The chemical problem at this site is that greasy and charged surfaces sit together. The target, a transcriptional regulator from Ornithobacterium rhinotracheale, offers strands and loops where valines and isoleucines mingle with glutamates, lysines and an arginine, so a binder has to cover hydrocarbon without stranding a charge. All structures and binding changes here are computed, not measured.

Target: MKTITKQKSKFKVGERVLISPEVTHKENWIEGVVIDVEDNPFVGFVISAETKDENIYFEKEYLFKKINE

Starting antibody Fv: VH: QVQLLESGAVLARPGTSVKISCKASGFTSTKDIMHWVKQRPGQGLEWIGGNAPETGETMYDPKFQGRVTITADTSTSTVFMELSSLRSEDTAVYYCARLLRNSKLYWGQGTLVTVSS VL: DIQMTQSPSSLSASVGDRVTITCKASQDVGVLLSWYQQKPEKAPKSLIYYADWLADGVPSRFSGSGSGTDYTLTISSLQPEDFATYYCLQLYSKPLTFGGGTKVEIK

Computed backbone of the complex, before any changes:
Amino acid sequence: MKTITKQKSKFKVGERVLISPEVTHKENWIEGVVIDVEDNPFVGFVISAETKDENIYFEKEYLFKKINE
Amino acid sequence: QVQLLESGAVLARPGTSVKISCKASGFTSTKDIMHWVKQRPGQGLEWIGGNAPETGETMYDPKFQGRVTITADTSTSTVFMELSSLRSEDTAVYYCARLLRNSKLYWGQGTLVTVSS
Amino acid sequence: DIQMTQSPSSLSASVGDRVTITCKASQDVGVLLSWYQQKPEKAPKSLIYYADWLADGVPSRFSGSGSGTDYTLTISSLQPEDFATYYCLQLYSKPLTFGGGTKVEIK
């Protein structure tokens, strides 16, 4: 028996996001652009986001938040 | 720093084919896509297609499908574009461009192809 | 295919003027939009990527804004070296599509 649950991430590729200091080890949440969204069967959605200093952060969805909210 | 060097200008007759090259040097990534862009004299920029080195996948704008073939030689970091059945509207500068992760686009110097009878 | 409608197609301006160029996408491209400057017989030069991130070496008088479908390139005080043609490009989906270009000419 297979069960498919189709859920969408609250983030999409091409969206601006804030990246948690817990991930970046910086003082504040910093801005990035989502470059990939992966539906991982073990940990759920994993977001890749690029920052202006050309770093890429690859982490679980809860470590990101919407801009202006 | 990435540099893209394109092959030299070509003068060709209608109905023939041309194959031009674009060699990448410097830092590269398997995530970079190599693109070809057409610009007719006095006109805008038009995407032709691209090659993804990581997967070997080649993509074309439907307007060019059937007459354009994009290939790559990863051992030399070189991408090729072949255009067949040349006609006068194919007279253009052809740019190769390297796209870094949907963000930065690095351009070659352009290859002028002139088609004259 | 995503269509990019760039306006105006040309404009005349004087040194020191504020110049605004727009691109409108036929569907949401997020911030996956870039701007290029091209001078005659030269390859395009990257100005802005991800809608509002300045490329290295680009003067701060250039700025970008927008997301979704409406994007703007602004030159706050036009300089003599800024007379050129400007293009937007959407990087959201294939085929990649350029705006039609905006030629900025001296008045």

Numbering runs sequentially along each chain. At the start, light V31 and Y50 hydrogen-bond to the backbone of target G14 and R16, and light W53 lies against target V33, T51 and K52. Three salt bridges join light D28 to target K12, light D52 to target R16, and heavy K104 to target E54. Each round builds on the template, meaning the best design so far.

With heavy R101E and light D28Y/Y50S/D52N, this binder is predicted to grip the target far worse. No reliable pose emerges, so only the old contacts can guide us. The substitutions remove the charges pairing with target K12 and R16, along with the tyrosine that covers target V33 and hydrogen-bonds to E50. Any of these losses could matter.

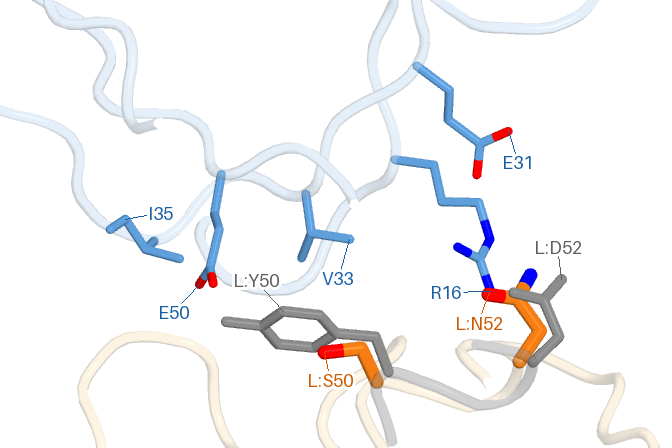
Light Y50S/D52N near target R16, V33 and E50, with old side chains gray, new ones orange and target residues blue. The close-ups each come from a single predicted structure, whose polar contacts are dashed; the discussion ignores those that don't recur across predictions.

The computed verdict on heavy S103T and light L32N/L54T/Y92R is greatly reduced binding. The docking becomes uncertain. Of the original residues, only light L32 really packs, against target G14. A polar asparagine may suit that spot poorly, though the other three substitutions could contribute.

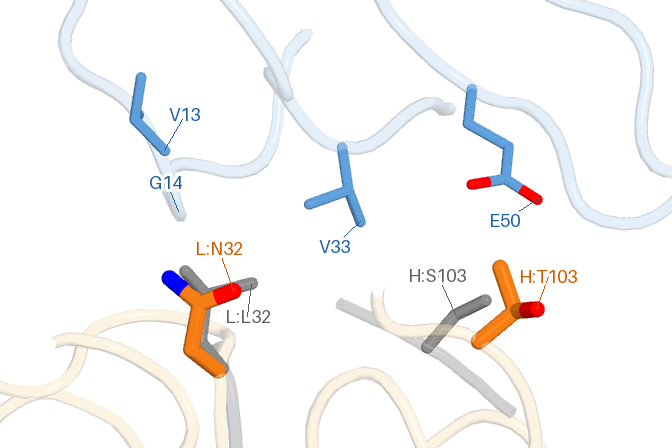
Light L32N and heavy S103T with target V13, G14 and E50.

The thing to know about heavy A52D/R101S is that it leaves the predicted interaction about the same. Heavy 52 makes no lasting contact either way, and serine at heavy 101, in CDR-H3, grazes target I35, E50 and I56 just as arginine does. That long cation apparently adds little here. The starting design remains the template.

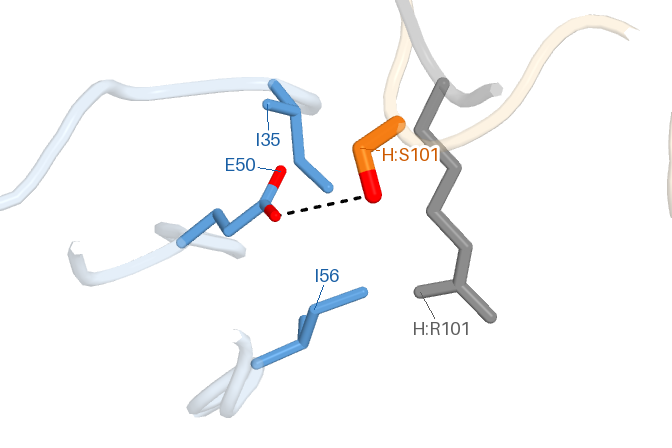
Heavy R101S beside target I35, E50 and I56.

Light V31I/Y50F/D52G/Y92N is likely a major setback. The model cannot place the variant with confidence. Phenylalanine keeps the ring but lacks the hydroxyl for bonding to target E50, while glycine cannot pair with target R16. I suspect these polar losses, but nothing isolates them.

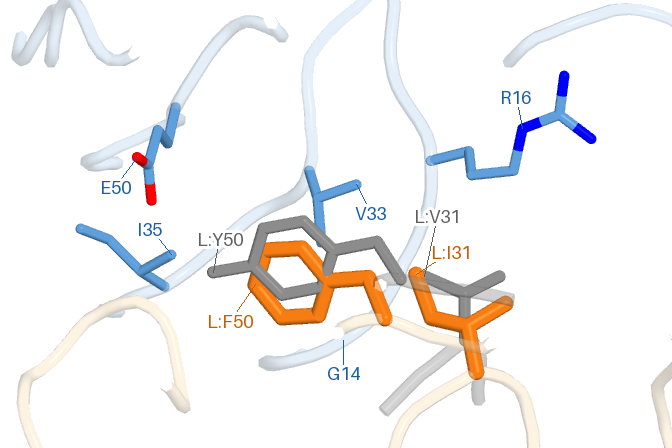
Light Y50F and V31I near target G14, R16, V33 and E50.

In the light D52L/Y92F variant, the modelled hold on the target is much weaker. There is no dependable pose to inspect. Since light Y92 only brushes target V13, the likelier cause is in CDR-L2, where leucine has roughly the shape of aspartate but no charge to offer target R16.

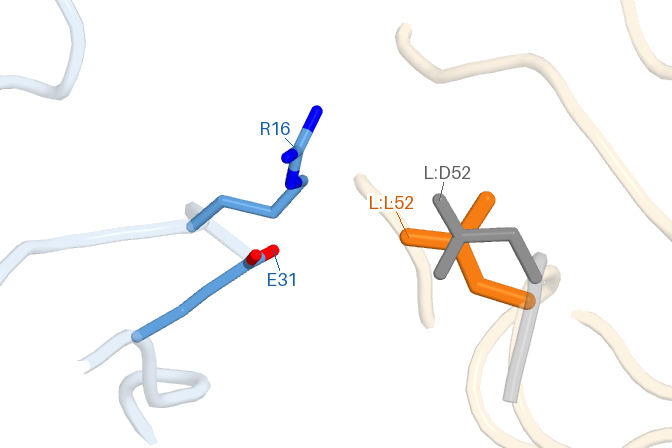
Light D52L with target R16 and E31.

When heavy N102R and light L32V are introduced, the predicted complex is tighter. The asparagine has no steady contact, whereas arginine packs on target V13 and I35 and hydrogen-bonds to the I35 backbone, a good use of a greasy stem with a polar tip. The shorter light V32 eases away from target G14, and light Y92 settles onto target V13. The arginine looks like the contributor, though it is not tested alone. This becomes the template.

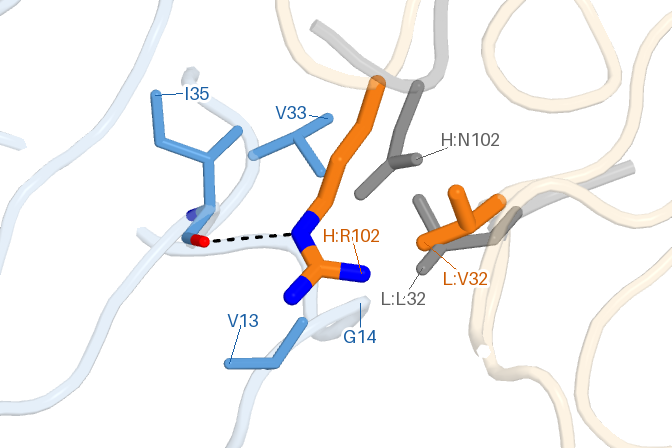
Heavy N102R and light L32V around target V13, G14 and I35.

With heavy T55D/R101S/S103H/K104I, the binder is expected to grip far better. Heavy 101 trades packing on target I56 for packing on I35 and a hydrogen bond to E50. Histidine, reaching farther than the serine it replaces, also bonds to target E50. The salt bridge to target E54 disappears, and heavy L100 packs on that residue instead; neither heavy I104 nor D55 makes steady contact. R101S did little earlier, so any benefit from it probably depends on its new neighbors. All four are carried forward.

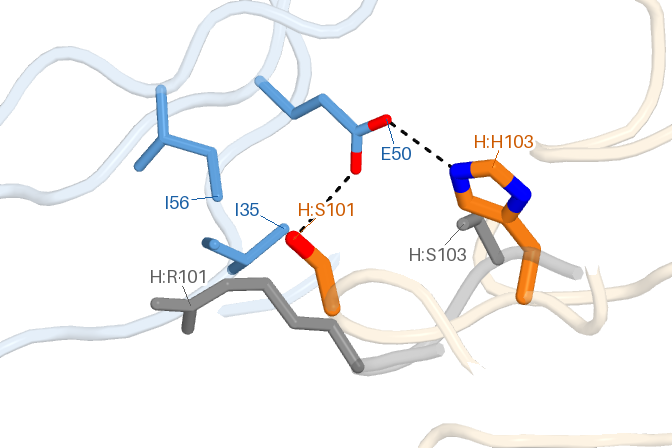
Heavy R101S/S103H beside target I35, E50 and I56.

For light V31W/D52E, the predicted verdict is sharply reduced binding. No convincing complex forms in the model. Tryptophan may be too bulky where valine fits against target R16 and V33 and bonds backbone to backbone with G14. Glutamate keeps the charge, but its extra carbon could misalign the bridge to target R16.

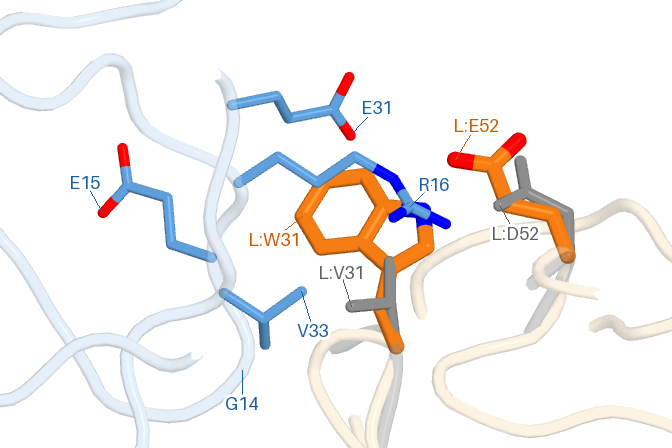
Light V31W/D52E near target G14, R16 and V33.

What to know about light A55K/L91G is that it strengthens the modelled interaction. Neither position contacts the target steadily, before or after, so the effect looks indirect. Heavy L105 now packs on target E54, light framework residue Y49 hydrogen-bonds to the backbone of target K52, and light D56 no longer sits unfavorably close to the like charge of target E54. Both substitutions join the template.

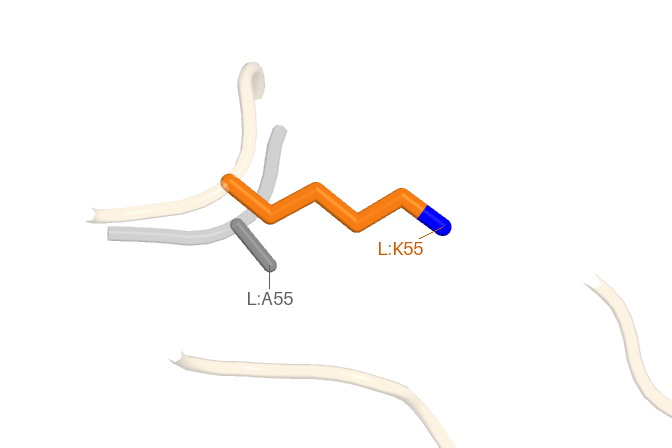
Light A55K, with no target residue close enough to draw.

Heavy L100V/H103P is likely a step backward. Valine keeps the packing on target E50 and E54 and adds I56, while heavy Y106 gains a hydrogen bond to target E54. Proline, however, cannot donate the histidine's hydrogen bond to target E50 and may constrain the loop, which plausibly outweighs those gains.

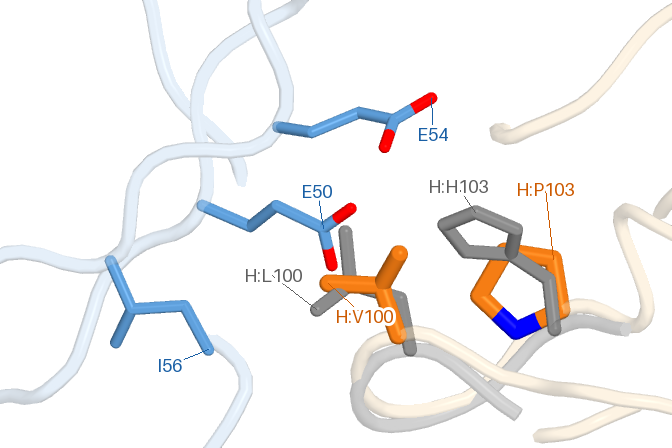
Heavy L100V/H103P with target E50, E54 and I56.

In the variant with heavy S101D and light D28E, the computed hold is weaker. Aspartate still packs on target I35 but loses the hydrogen bond to E50, as expected when two carboxylates meet. Heavy R102 also slips off target V13, although heavy L100 picks up target I56. Light 28 by now only skims target K12 with either acid, so I lean toward heavy 101 as the cause.

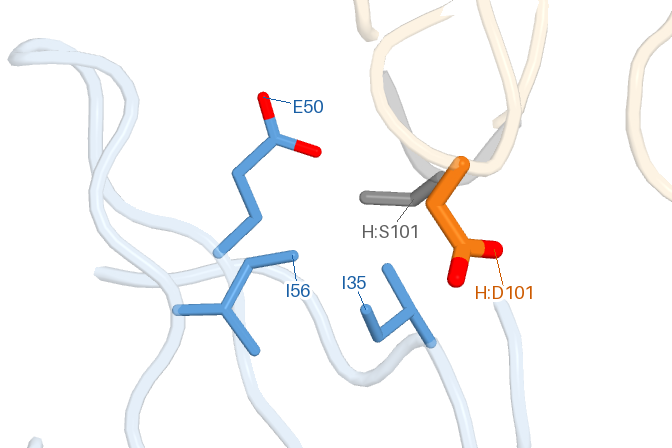
Heavy S101D beside target I35, E50 and I56.

When heavy L100N and light Y50R go in, the complex is predicted to be far weaker. Its geometry is left unresolved. Both original residues pack on target E50, and arginine might seem a natural partner for that acid. But it gives up the ring over target V33 and brings positive charge near R16, while asparagine sacrifices the leucine's hydrophobic surface.

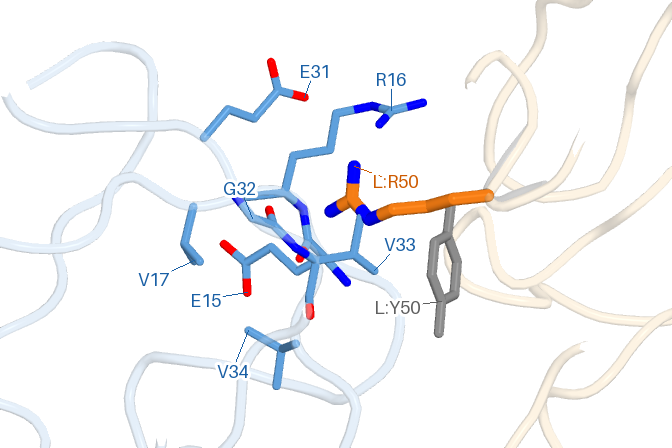
Light Y50R with target R16, E31 and V33.

With light Y49H/W53Y, the modelled grip is much worse. The variant finds no trustworthy placement. Light W53 spans target G32, V33, E50, T51 and K52, a patch that a single ring may not cover. Histidine at light 49 may also fall short of the target K52 backbone.

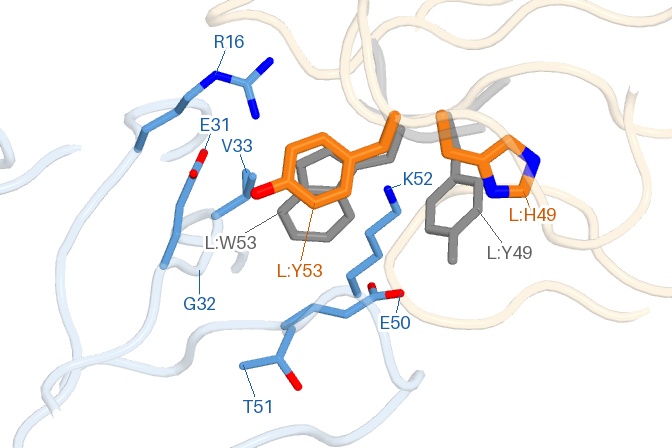
Light Y49H/W53Y around target G32, V33, T51 and K52.

The verdict on light G30L/Y92R is a steep drop in predicted binding. The binding mode is unclear. Leucine adds bulk where glycine just meets target G14, and arginine replaces a ring resting on target V13. Crowding and lost packing are both plausible.

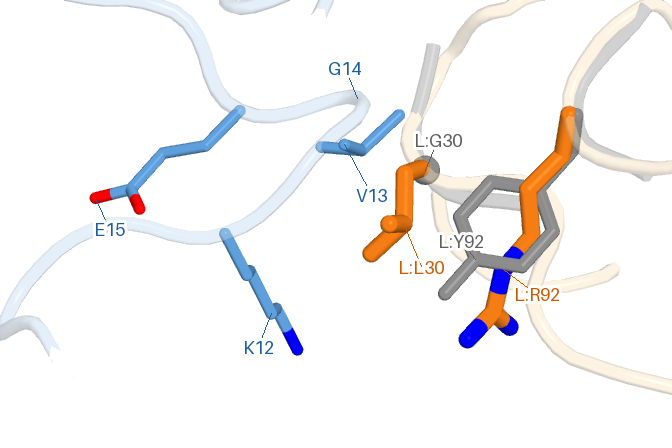
Light G30L/Y92R near target K12, V13 and G14.

The thing about light D28Q/W53H is that it greatly weakens the computed interaction. Again the pose is uncertain. With light D28 hardly touching target K12, suspicion falls on shrinking the tryptophan's broad face, consistent with the tyrosine variant.

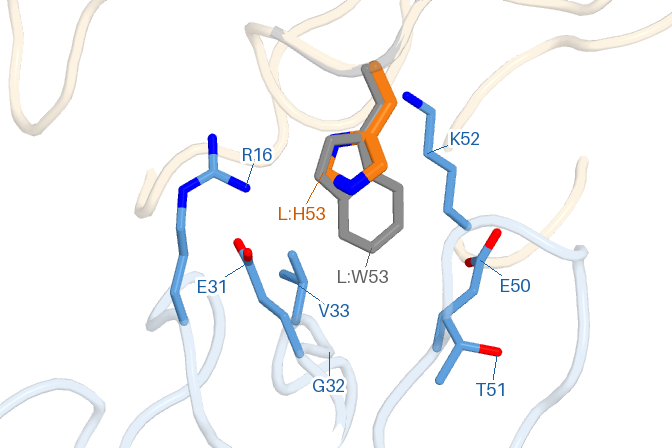
Light W53H with target G32, V33, T51 and K52.

Heavy E54D/S101F with light Y50H/A51L is likely a large setback. No pose is firm enough to read. Heavy E54 has no steady contact to lose, but the substitutions at heavy 101 and light 50 disturb two hydrogen-bond partners of target E50. Leucine also adds bulk beside target R16, so the blame cannot be assigned.

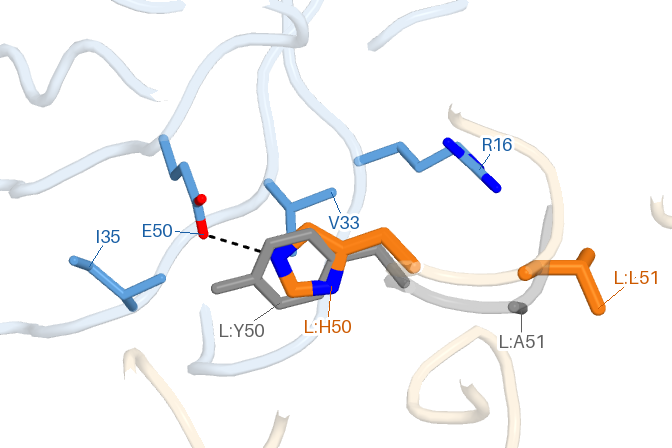
Light Y50H/A51L near target R16, V33 and E50.

In the heavy L100F and light D52F variant, the expected hold is far weaker. The model offers no secure arrangement. One phenylalanine removes the salt bridge to target R16, and the other may overfill the space leucine occupies against target E50 and E54.

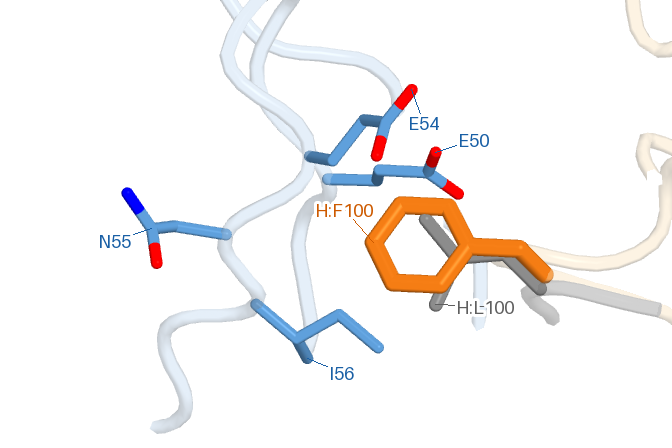
Heavy L100F beside target E50, E54 and I56.

The best design overall carries heavy T55D/R101S/N102R/S103H/K104I and light L32V/A55K/L91G. It is predicted to bind far better than the start, with a confidently modelled interface.

Final sequence: VH: QVQLLESGAVLARPGTSVKISCKASGFTSTKDIMHWVKQRPGQGLEWIGGNAPEDGETMYDPKFQGRVTITADTSTSTVFMELSSLRSEDTAVYYCARLLSRHILYWGQGTLVTVSS VL: DIQMTQSPSSLSASVGDRVTITCKASQDVGVVLSWYQQKPEKAPKSLIYYADWLKDGVPSRFSGSGSGTDYTLTISSLQPEDFATYYCLQGYSKPLTFGGGTKVEIK

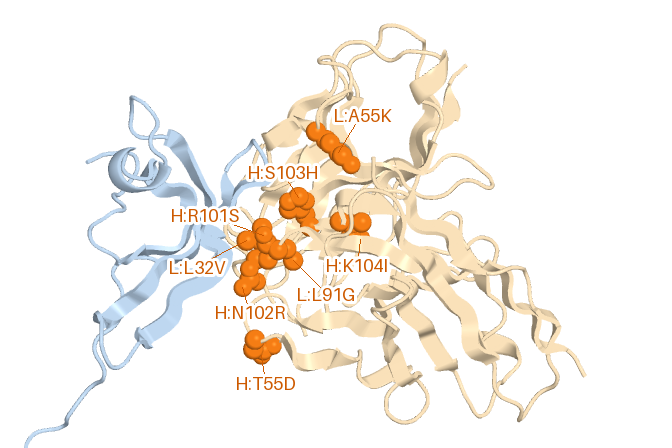
The final complex, with the target pale blue, the binder pale orange and side chains that differ from the start as orange spheres.

So what does this target want? The predictions favor keeping the light chain's core: a compact V31 by target G14, Y50 packing on target V33 and bonding to R16 and E50, D52 paired with target R16, and the broad W53 ring across target V33, T51 and K52. Light Y49 and Y92 support the edges. Every variant that alters this core fares far worse, though always with other substitutions present.

From CDR-H3, the predictions favor neutral hydrogen-bond donors at heavy 101 and 103 for target E50, an arginine at heavy 102 along target V13 and I35, and leucines at heavy 100 and 105 against target E54, whose original salt bridge appears dispensable. They argue against acids near target E50, proline at heavy 103, smaller rings at light 53, replacing the aspartate at light 52, and extra bulk beside target G14.